Biochemist: The target is the bacterial CRISPR-associated endoribonuclease Cas2: MSTRGWYLVAYDVRDDARLRRTAKLLEGYGERVQYSVFRCHLSTREEEKLRWDLTRLLVKEDGWLIVPVCESCIKRLRKRDTRAAWPEDPPGHVII

The starting nanobody, numbered sequentially along its chain, is: QVQLVESGGGLVQAGGSLRLSCAASGRTSIIDAVGWFRQAPGKERDIVAAIRAESGSTYYADSVKGRFTISRDNAKNTVYLQMNSLKPEDTAVYYCNAILKYGGLTVYTSSWGQGTQVTVSS

Predicted starting complex, target first:
Amino acid sequence: MSTRGWYLVAYDVRDDARLRRTAKLLEGYGERVQYSVFRCHLSTREEEKLRWDLTRLLVKEDGWLIVPVCESCIKRLRKRDTRAAWPEDPPGHVII
Amino acid sequence: QVQLVESGGGLVQAGGSLRLSCAASGRTSIIDAVGWFRQAPGKERDIVAAIRAESGSTYYADSVKGRFTISRDNAKNTVYLQMNSLKPEDTAVYYCNAILKYGGLTVYTSSWGQGTQVTVSS
Repeated sequence: MSTRGWYLVAYDVRDDARLRRTAKLLEGYGERVQYSVFRCHLSTREEEKLRWDLTRLLVKEDGWLIVPVCESCIKRLRKRDTRAAWPEDPPGHVII
Repeated sequence: QVQLVESGGGLVQAGGSLRLSCAASGRTSIIDAVGWFRQAPGKERDIVAAIRAESGSTYYADSVKGRFTISRDNAKNTVYLQMNSLKPEDTAVYYCNAILKYGGLTVYTSSWGQGTQVTVSS
């Protein structure tokens, strides 16, 4: 509940307006790393909220996935690719 | 392939209760989760509560936490939303929808239905 984890969020949206709305939604949750891929640092509650935000925005012809990324996988990513370097975890408190 | 039908809406005074039903039919085995949404006039449809099919874990929007309870009856393939301590701001059309898994990693939504109207008078 109080722990936050990293997720990759990918989507396949078949309408330009919904595509723009999906990207804008995801900018509130994380950072874009490819055209239709974001990386997000989320609590369990935030991850659930995101699933349902996508559901309300999208229609049955659209698809998405949310993939949790384990800490050991993140360490390997940080060592490998400087162009898409995985950021360090944010501080344990945030300004609201 | 999956059909969801909402029912149980109506007119109720503030402080009252209603129970909504979301009856599922078709390929119900591919349902990963069911969510209740609501849409007031001029507003976007927004999540109210949800339940995952396998684990039974629940999610509630802050505005309804403590007042609404989502549950399921596996024998009837039905998900319920018990709404207590209703307020005028709960007035909306309520919808259920589902997250579906077909195989692979990508998930999809089901189709949106007609919804069921809930009106809370003061």

Structural biologist: Every structure and outcome here is a computed prediction, with no experimental confirmation.

Biochemist: Take D32G+G35L, in the nanobody's CDR1. Asp32 forms a salt bridge with Cas2 Arg51, and Gly35 grazes Cas2 Trp52. Does binding rise?

Structural biologist: No, predicted binding falls sharply, with no reliable placement on the target. Glycine cannot keep the salt bridge, and leucine may crowd Trp52; either could be responsible.

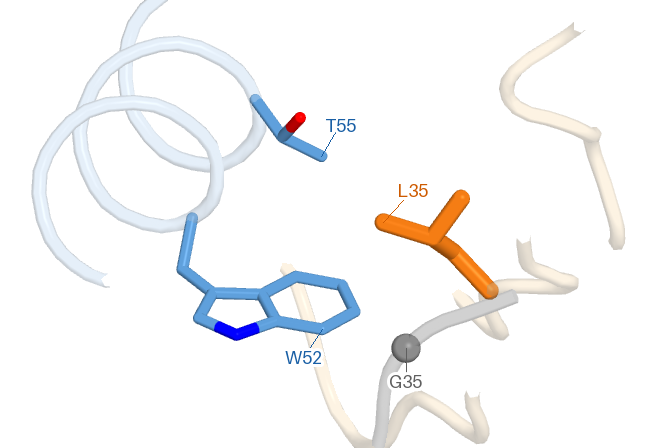
G35L beside Cas2 Trp52 and Thr55, with old side chains gray, new ones orange and target residues blue. The close-ups each come from a single predicted structure, whose polar contacts are dashed; some don't hold up in repeat predictions, and the text doesn't count them.

Biochemist: In CDR3, Thr109 rests against target Thr55 and Trp64, while Ser111 skims Lys60. What does T109G+S111I do to the complex?

Structural biologist: It greatly weakens the modelled complex, leaving the orientation uncertain. Glycine removes a contacting side chain and may loosen the loop, though isoleucine could contribute.

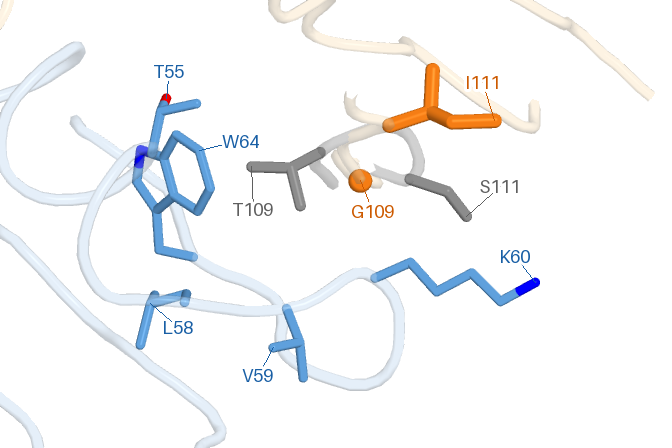
T109G+S111I overlaid on the earlier pose, near Cas2 Thr55, Lys60 and Trp64.

Biochemist: Is G35D+S110Y favourable? Gly35 sits at the edge of target Trp52, and CDR3 Ser110 lightly touches target Lys60.

Structural biologist: It is predicted to be unfavourable, again without a trustworthy pose. Burying aspartate near the tryptophan could be costly, as could the bulk of tyrosine.

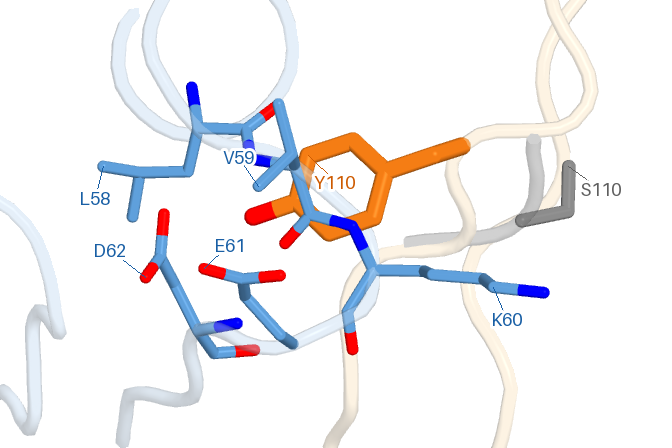
S110Y overlaid on the earlier pose, near Cas2 Leu58 through Asp62.

Biochemist: CDR2 Tyr59 lies along target Arg45, Glu48 and Lys49, and Ser110 brushes Lys60. What does Y59L+S110V do to the interaction?

Structural biologist: It tightens the predicted interaction greatly, and this becomes the working design. Leu59 keeps only Glu48, and Val110 still just brushes Lys60. Nanobody Leu105 gains Cas2 Leu65, while nanobody Arg52 loses its Glu47 salt bridge and Arg51 packing. These contacts hardly explain the gain. Valine favours extended backbones and might steady CDR3, but neither mutation is isolated.

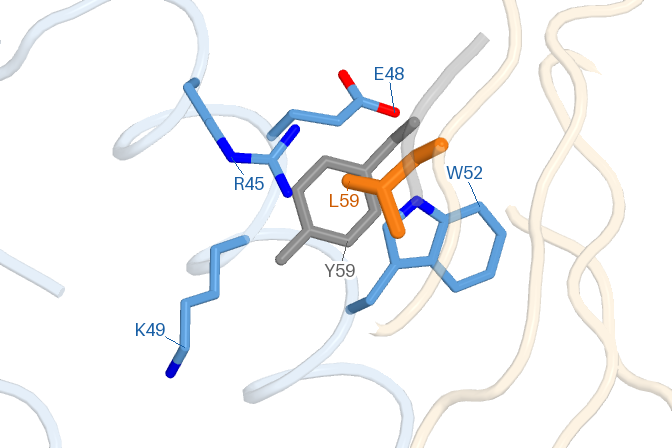
Y59L beside Cas2 Arg45, Glu48, Lys49 and Trp52.

Biochemist: Does S29D+T106N retain, exceed or fall short of that binding? CDR1 Ser29 has no lasting target contact, and CDR3 Thr106 meets target Gly63 and Trp64.

Structural biologist: It falls short in the prediction. Asp29 stays clear, and Asn106 only skims Cas2 Trp64 through Ile66. The backbone hydrogen bond to Trp64 passes from nanobody Val107 to Tyr108, suggesting that CDR3 slips along the target strand, and Leu105 loses its grip on Cas2 Leu65.

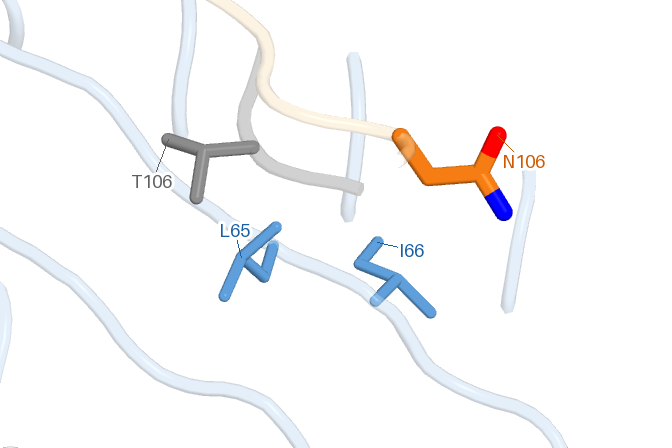
T106N near Cas2 Leu65 and Ile66, with the old binder overlaid on the new pose.

Biochemist: True or false: T106Y+V107L would outperform the working design. Thr106 contacts target Gly63 and Trp64; Val107 leans on Trp64 and hydrogen-bonds to it, backbone to backbone.

Structural biologist: False, it is expected to underperform. Tyr106 glances off Cas2 Trp64 through Val67, and Leu107 moves to Leu65, giving up the backbone bond. Nanobody Tyr108 also leaves target Asp62 and Gly63. The loop appears displaced from its strand pairing.

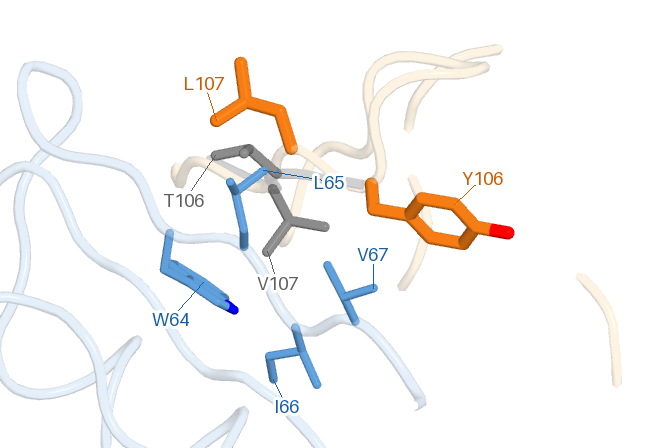
T106Y+V107L along Cas2 Trp64 through Val67, with the old binder overlaid.

Biochemist: Leu59 touches target Glu48, and Tyr108 covers target Asp62 and Gly63. Does binding rise after L59M+Y108R?

Structural biologist: No, computed binding drops steeply. Met59 reaches Cas2 Trp52, and Arg108 keeps Gly63 while hydrogen-bonding to the backbone of Glu61 and Asp62. But nanobody Leu105 and Thr106 lose their packing against the target strand, which the new polar bonds apparently cannot repay.

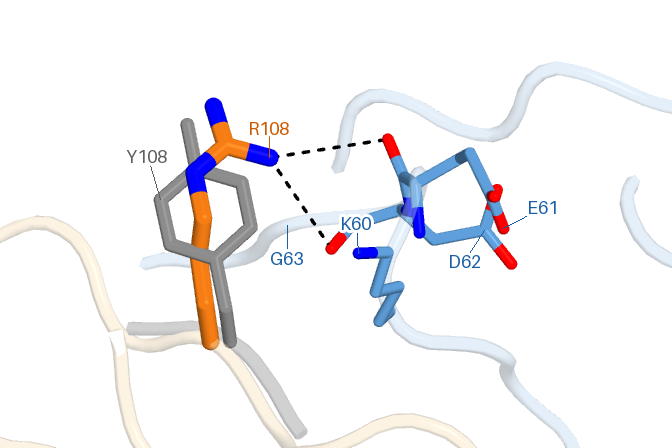
Y108R beside Cas2 Lys60 through Gly63.

Biochemist: What does A50F+Y108W do to the complex's strength? CDR2 Ala50 sits against target Trp52, and Tyr108 against Asp62 and Gly63.

Structural biologist: It weakens it severely in the model, and no dependable pose emerges. Both side chains grow, and phenylalanine in particular may not fit where a methyl group already meets Trp52.

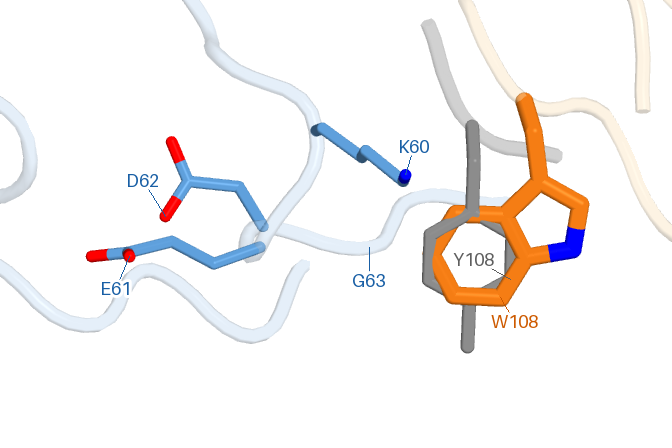
Y108W beside Cas2 Lys60 through Gly63.

Biochemist: CDR1 Val34 and Gly35 both have only glancing contact with target Trp52. Is V34T+G35P favourable or unfavourable?

Structural biologist: Strongly unfavourable, by prediction, with the docking unresolved. Proline could distort the nanobody's strand, and threonine adds polarity near its core. Leucine, aspartate and proline at 35 all accompany a lost pose, hinting that glycine suits this spot, though each has a partner mutation.

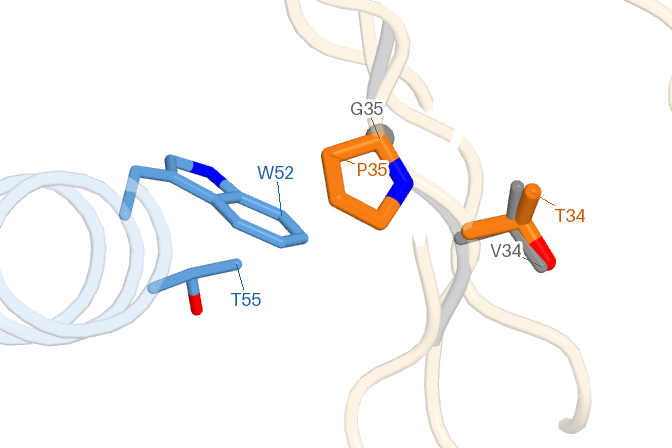
V34T+G35P near Cas2 Trp52 and Thr55.

Biochemist: Val107 has its packing and backbone bond with target Trp64, and Ser111 skims Lys60. How does V107Y+S111K affect the interaction?

Structural biologist: It loosens the modelled interaction. Tyr107 spreads over Cas2 Gly63, Trp64 and Leu65, but the backbone bond shifts to nanobody Tyr108. Lys111 makes no lasting contact and might be repelled by Cas2 Lys60. Either mutation could drive the slip.

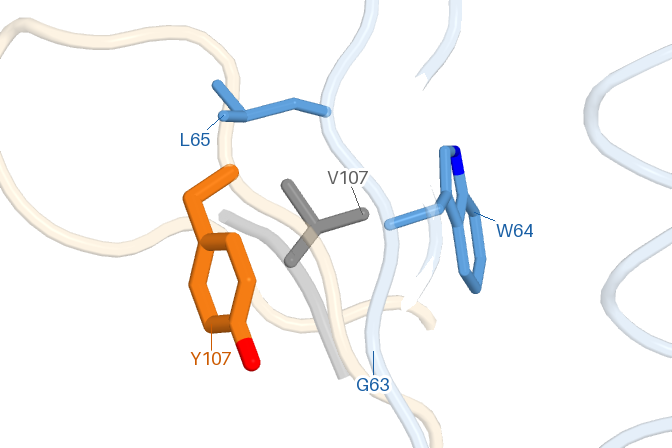
V107Y beside Cas2 Gly63, Trp64 and Leu65.

Biochemist: How does V107E+T109Q compare with the working design? Both old residues touch target Trp64, Val107 also through its backbone bond, and Thr109 meets Thr55 too.

Structural biologist: It falls far short in predicted binding. Glu107 lies against Cas2 Leu65, while Gln109 leaves Thr55 and only grazes Lys60 and Asp62 through Trp64. Backbone bonds form from nanobody Thr106 and Tyr108 instead. Long polar side chains probably suit this greasy patch poorly.

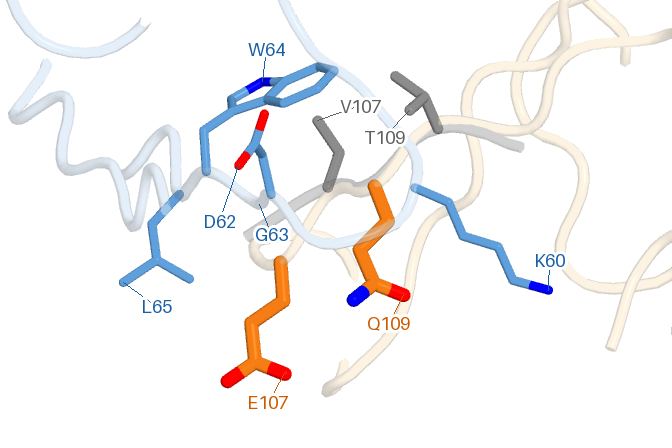
V107E+T109Q near Cas2 Lys60 and Asp62 through Leu65, with the old binder overlaid.

Biochemist: In CDR3, Asn97 touches target Thr55 and Leu105 touches target Leu65. True or false: N97G+L105E would do better.

Structural biologist: False, it is predicted to do worse. Neither new residue holds a contact. Nanobody Ile99 picks up Cas2 Thr55, but the backbone pairing again shifts from Val107 to Thr106 and Tyr108. Lost packing at either mutated site may let the loop slide.

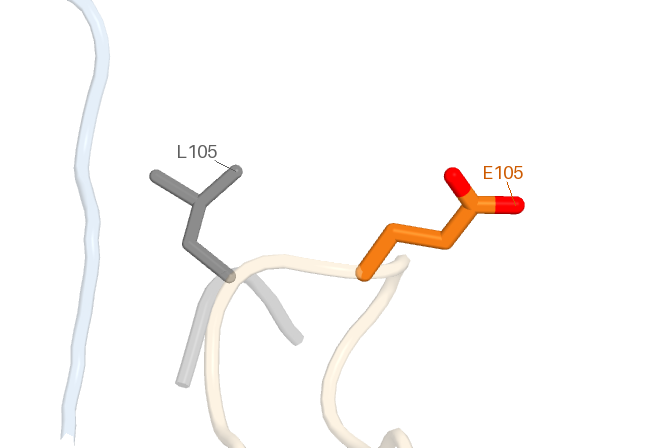
L105E with the old binder overlaid, and no target residue close enough to draw.

Biochemist: Does binding rise with T106S+Y108S? Thr106 meets target Gly63 and Trp64, and Tyr108 meets Asp62 and Gly63.

Structural biologist: No, it is computed to fall. Ser106 keeps Cas2 Trp64 and hydrogen-bonds to Arg51, but Ser108 merely brushes Trp64. Although nanobody Ser111 settles against Cas2 Lys60, losing the aromatic cover over Asp62 and Gly63 plausibly costs more.

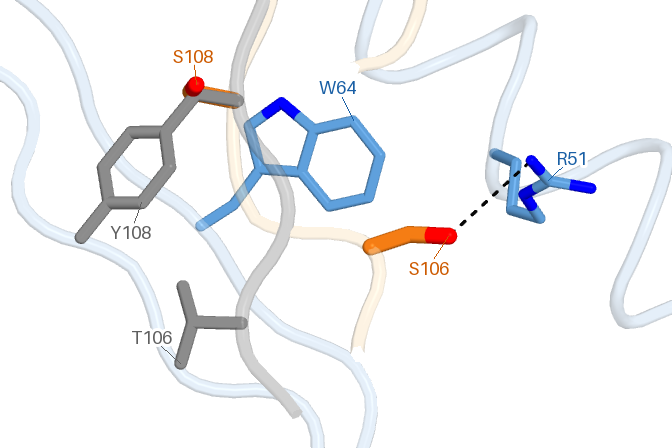
T106S+Y108S near Cas2 Arg51 and Trp64, with the old binder overlaid.

Biochemist: Leu59 contacts target Glu48, and Val107 packs and pairs with target Trp64. What does L59Y+V107Y do to the complex?

Structural biologist: It strengthens the predicted complex and becomes the working design. Tyr59 again spans Cas2 Arg45, Glu48 and Lys49, and Tyr107 keeps both the packing and the backbone bond with Trp64. Framework Asp46 gains a salt bridge to target Lys49, though it also nears the like-charged Asp53, and Leu105 releases target Leu65. Broader helix coverage with unshifted strand pairing may explain the gain. Tyr107 fares differently alongside Lys111, so context seems to matter.

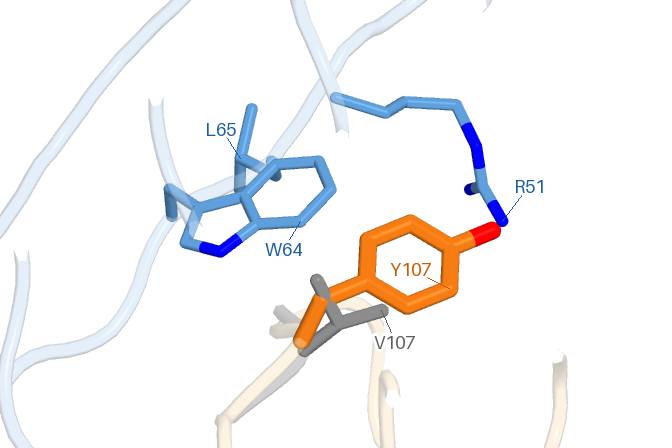
V107Y near Cas2 Arg51, Trp64 and Leu65.

Biochemist: Is R52I+Y108N favourable? CDR2 Arg52 forms a salt bridge with target Glu48 while sitting near the like-charged Arg51, and Tyr108 covers target Asp62 and Gly63.

Structural biologist: It is predicted to be very unfavourable, with no convincing placement. A salt bridge and an aromatic ring disappear together, and either loss could matter.

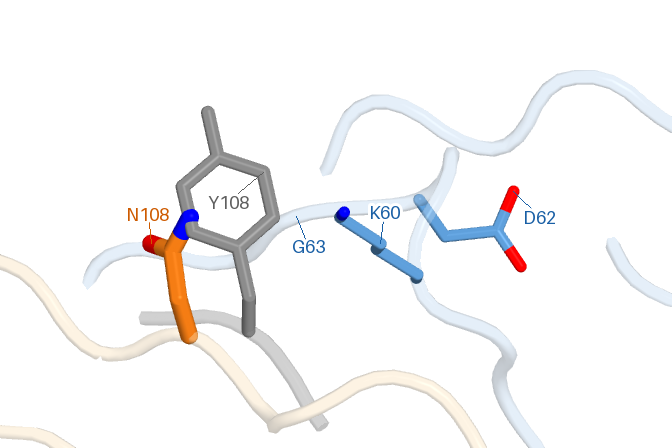
Y108N beside Cas2 Lys60, Asp62 and Gly63.

Biochemist: Asn97 rests on target Thr55, and Thr106 on Gly63 and Trp64. What does N97P+T106N do to the interaction?

Structural biologist: Nothing notable; the predicted interaction holds, and the working design stays. Pro97 keeps Cas2 Thr55, and Asn106 hydrogen-bonds to the Ile66 backbone through both its side chain and main chain. Nanobody Tyr108 pairs with Trp64, while Asp46 loses its bridge to target Lys49. Gains and losses seem to cancel.

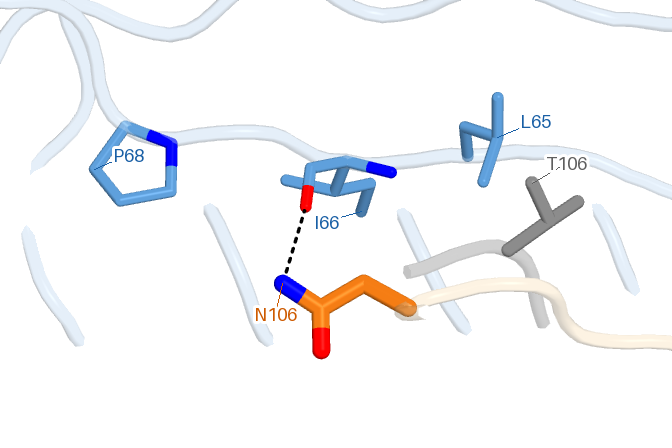
T106N near Cas2 Leu65, Ile66 and Pro68, with the old binder overlaid.

Biochemist: Does R52E+T106N retain, exceed or fall short of the working design's binding? Arg52 bridges to target Glu48, and Thr106 touches Gly63 and Trp64.

Structural biologist: It falls short, as modelled. Asn106 again bonds to Cas2 Ile66, but Glu52 now faces the like charge of Cas2 Glu48. Trading attraction for repulsion is a likely cost.

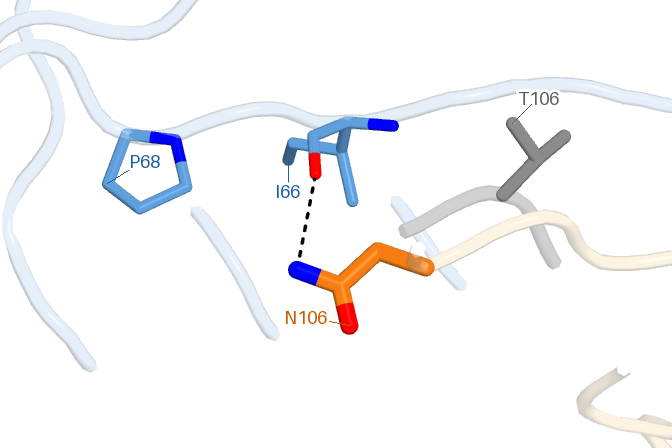
T106N near Cas2 Ile66 and Pro68, with the old binder overlaid.

Biochemist: True or false: R52S+T106N, which gives up those same old side chains at target Glu48, Gly63 and Trp64, would outperform the working design.

Structural biologist: False, it is expected to underperform. Ser52 has no lasting contact, and Asn106 keeps the main-chain bond to Cas2 Ile66. With no repulsion here, the missing salt bridge itself probably matters, although T106N clouds the comparison.

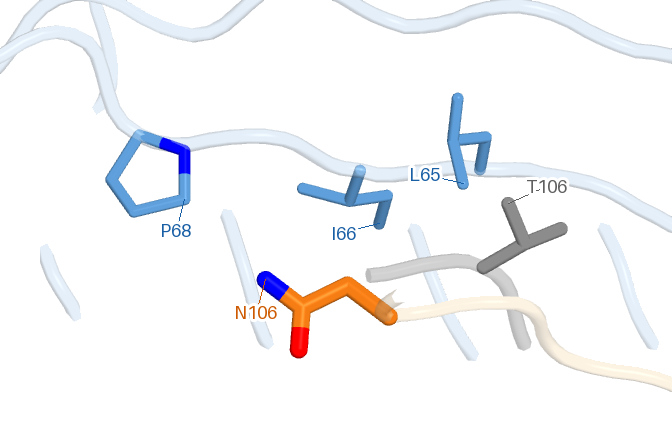
T106N beside Cas2 Leu65, Ile66 and Pro68, with the old binder overlaid.

Biochemist: CDR3 Ala98 lightly touches target Trp52 and Thr55, and Thr106 sits on Gly63 and Trp64. Does binding rise after A98Y+T106W?

Structural biologist: No, predicted binding falls sharply, and the pose is uncertain. Large rings replacing small residues may crowd the interface or reshape CDR3.

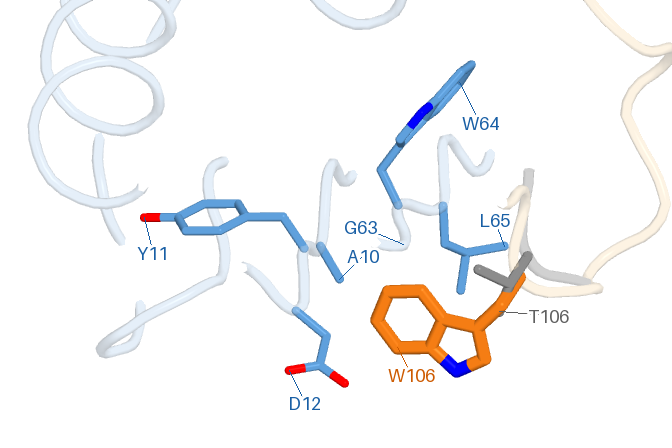
T106W near Cas2 Ala10 through Asp12 and Gly63 through Leu65.

Biochemist: Which design is best overall?

Structural biologist: The working design, which carries V107Y+S110V relative to the start and is predicted to bind far better, in a confident pose: QVQLVESGGGLVQAGGSLRLSCAASGRTSIIDAVGWFRQAPGKERDIVAAIRAESGSTYYADSVKGRFTISRDNAKNTVYLQMNSLKPEDTAVYYCNAILKYGGLTYYTVSWGQGTQVTVSS

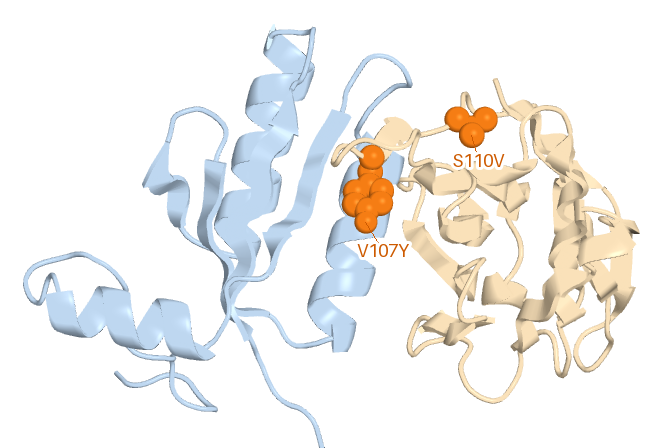
The final complex, with Cas2 pale blue, the nanobody pale orange and the changed side chains as orange spheres.

Biochemist: So what does this target want from a binder?

Structural biologist: The predictions favour a snug, mostly hydrophobic surface around Cas2 Trp52, supplied by nanobody Ala33, Phe37, Ile47, Ala50 and Ile99, with glycine kept at 35. Around it they favour complementary charges: nanobody Asp32, Glu44, Asp46, Arg52 and Asp62 meet target Arg51, Arg56, Lys49, Glu48 and Arg45, respectively. Position 59 accommodates tyrosine or leucine against the helix.

In CDR3, they favour tyrosine at 107 paired backbone to backbone with Cas2 Trp64, tyrosine at 108 over the target's Asp62 and Gly63, compact threonines at 106 and 109, and valine at 110. They disfavour bulky residues at 50, 98 and 106, added charge along 105 to 111, and loss of the arginine at 52. Shifted strand pairing usually accompanies weaker predicted binding, even when new hydrogen bonds appear. Since the mutations come in pairs, each single-position preference remains an inference.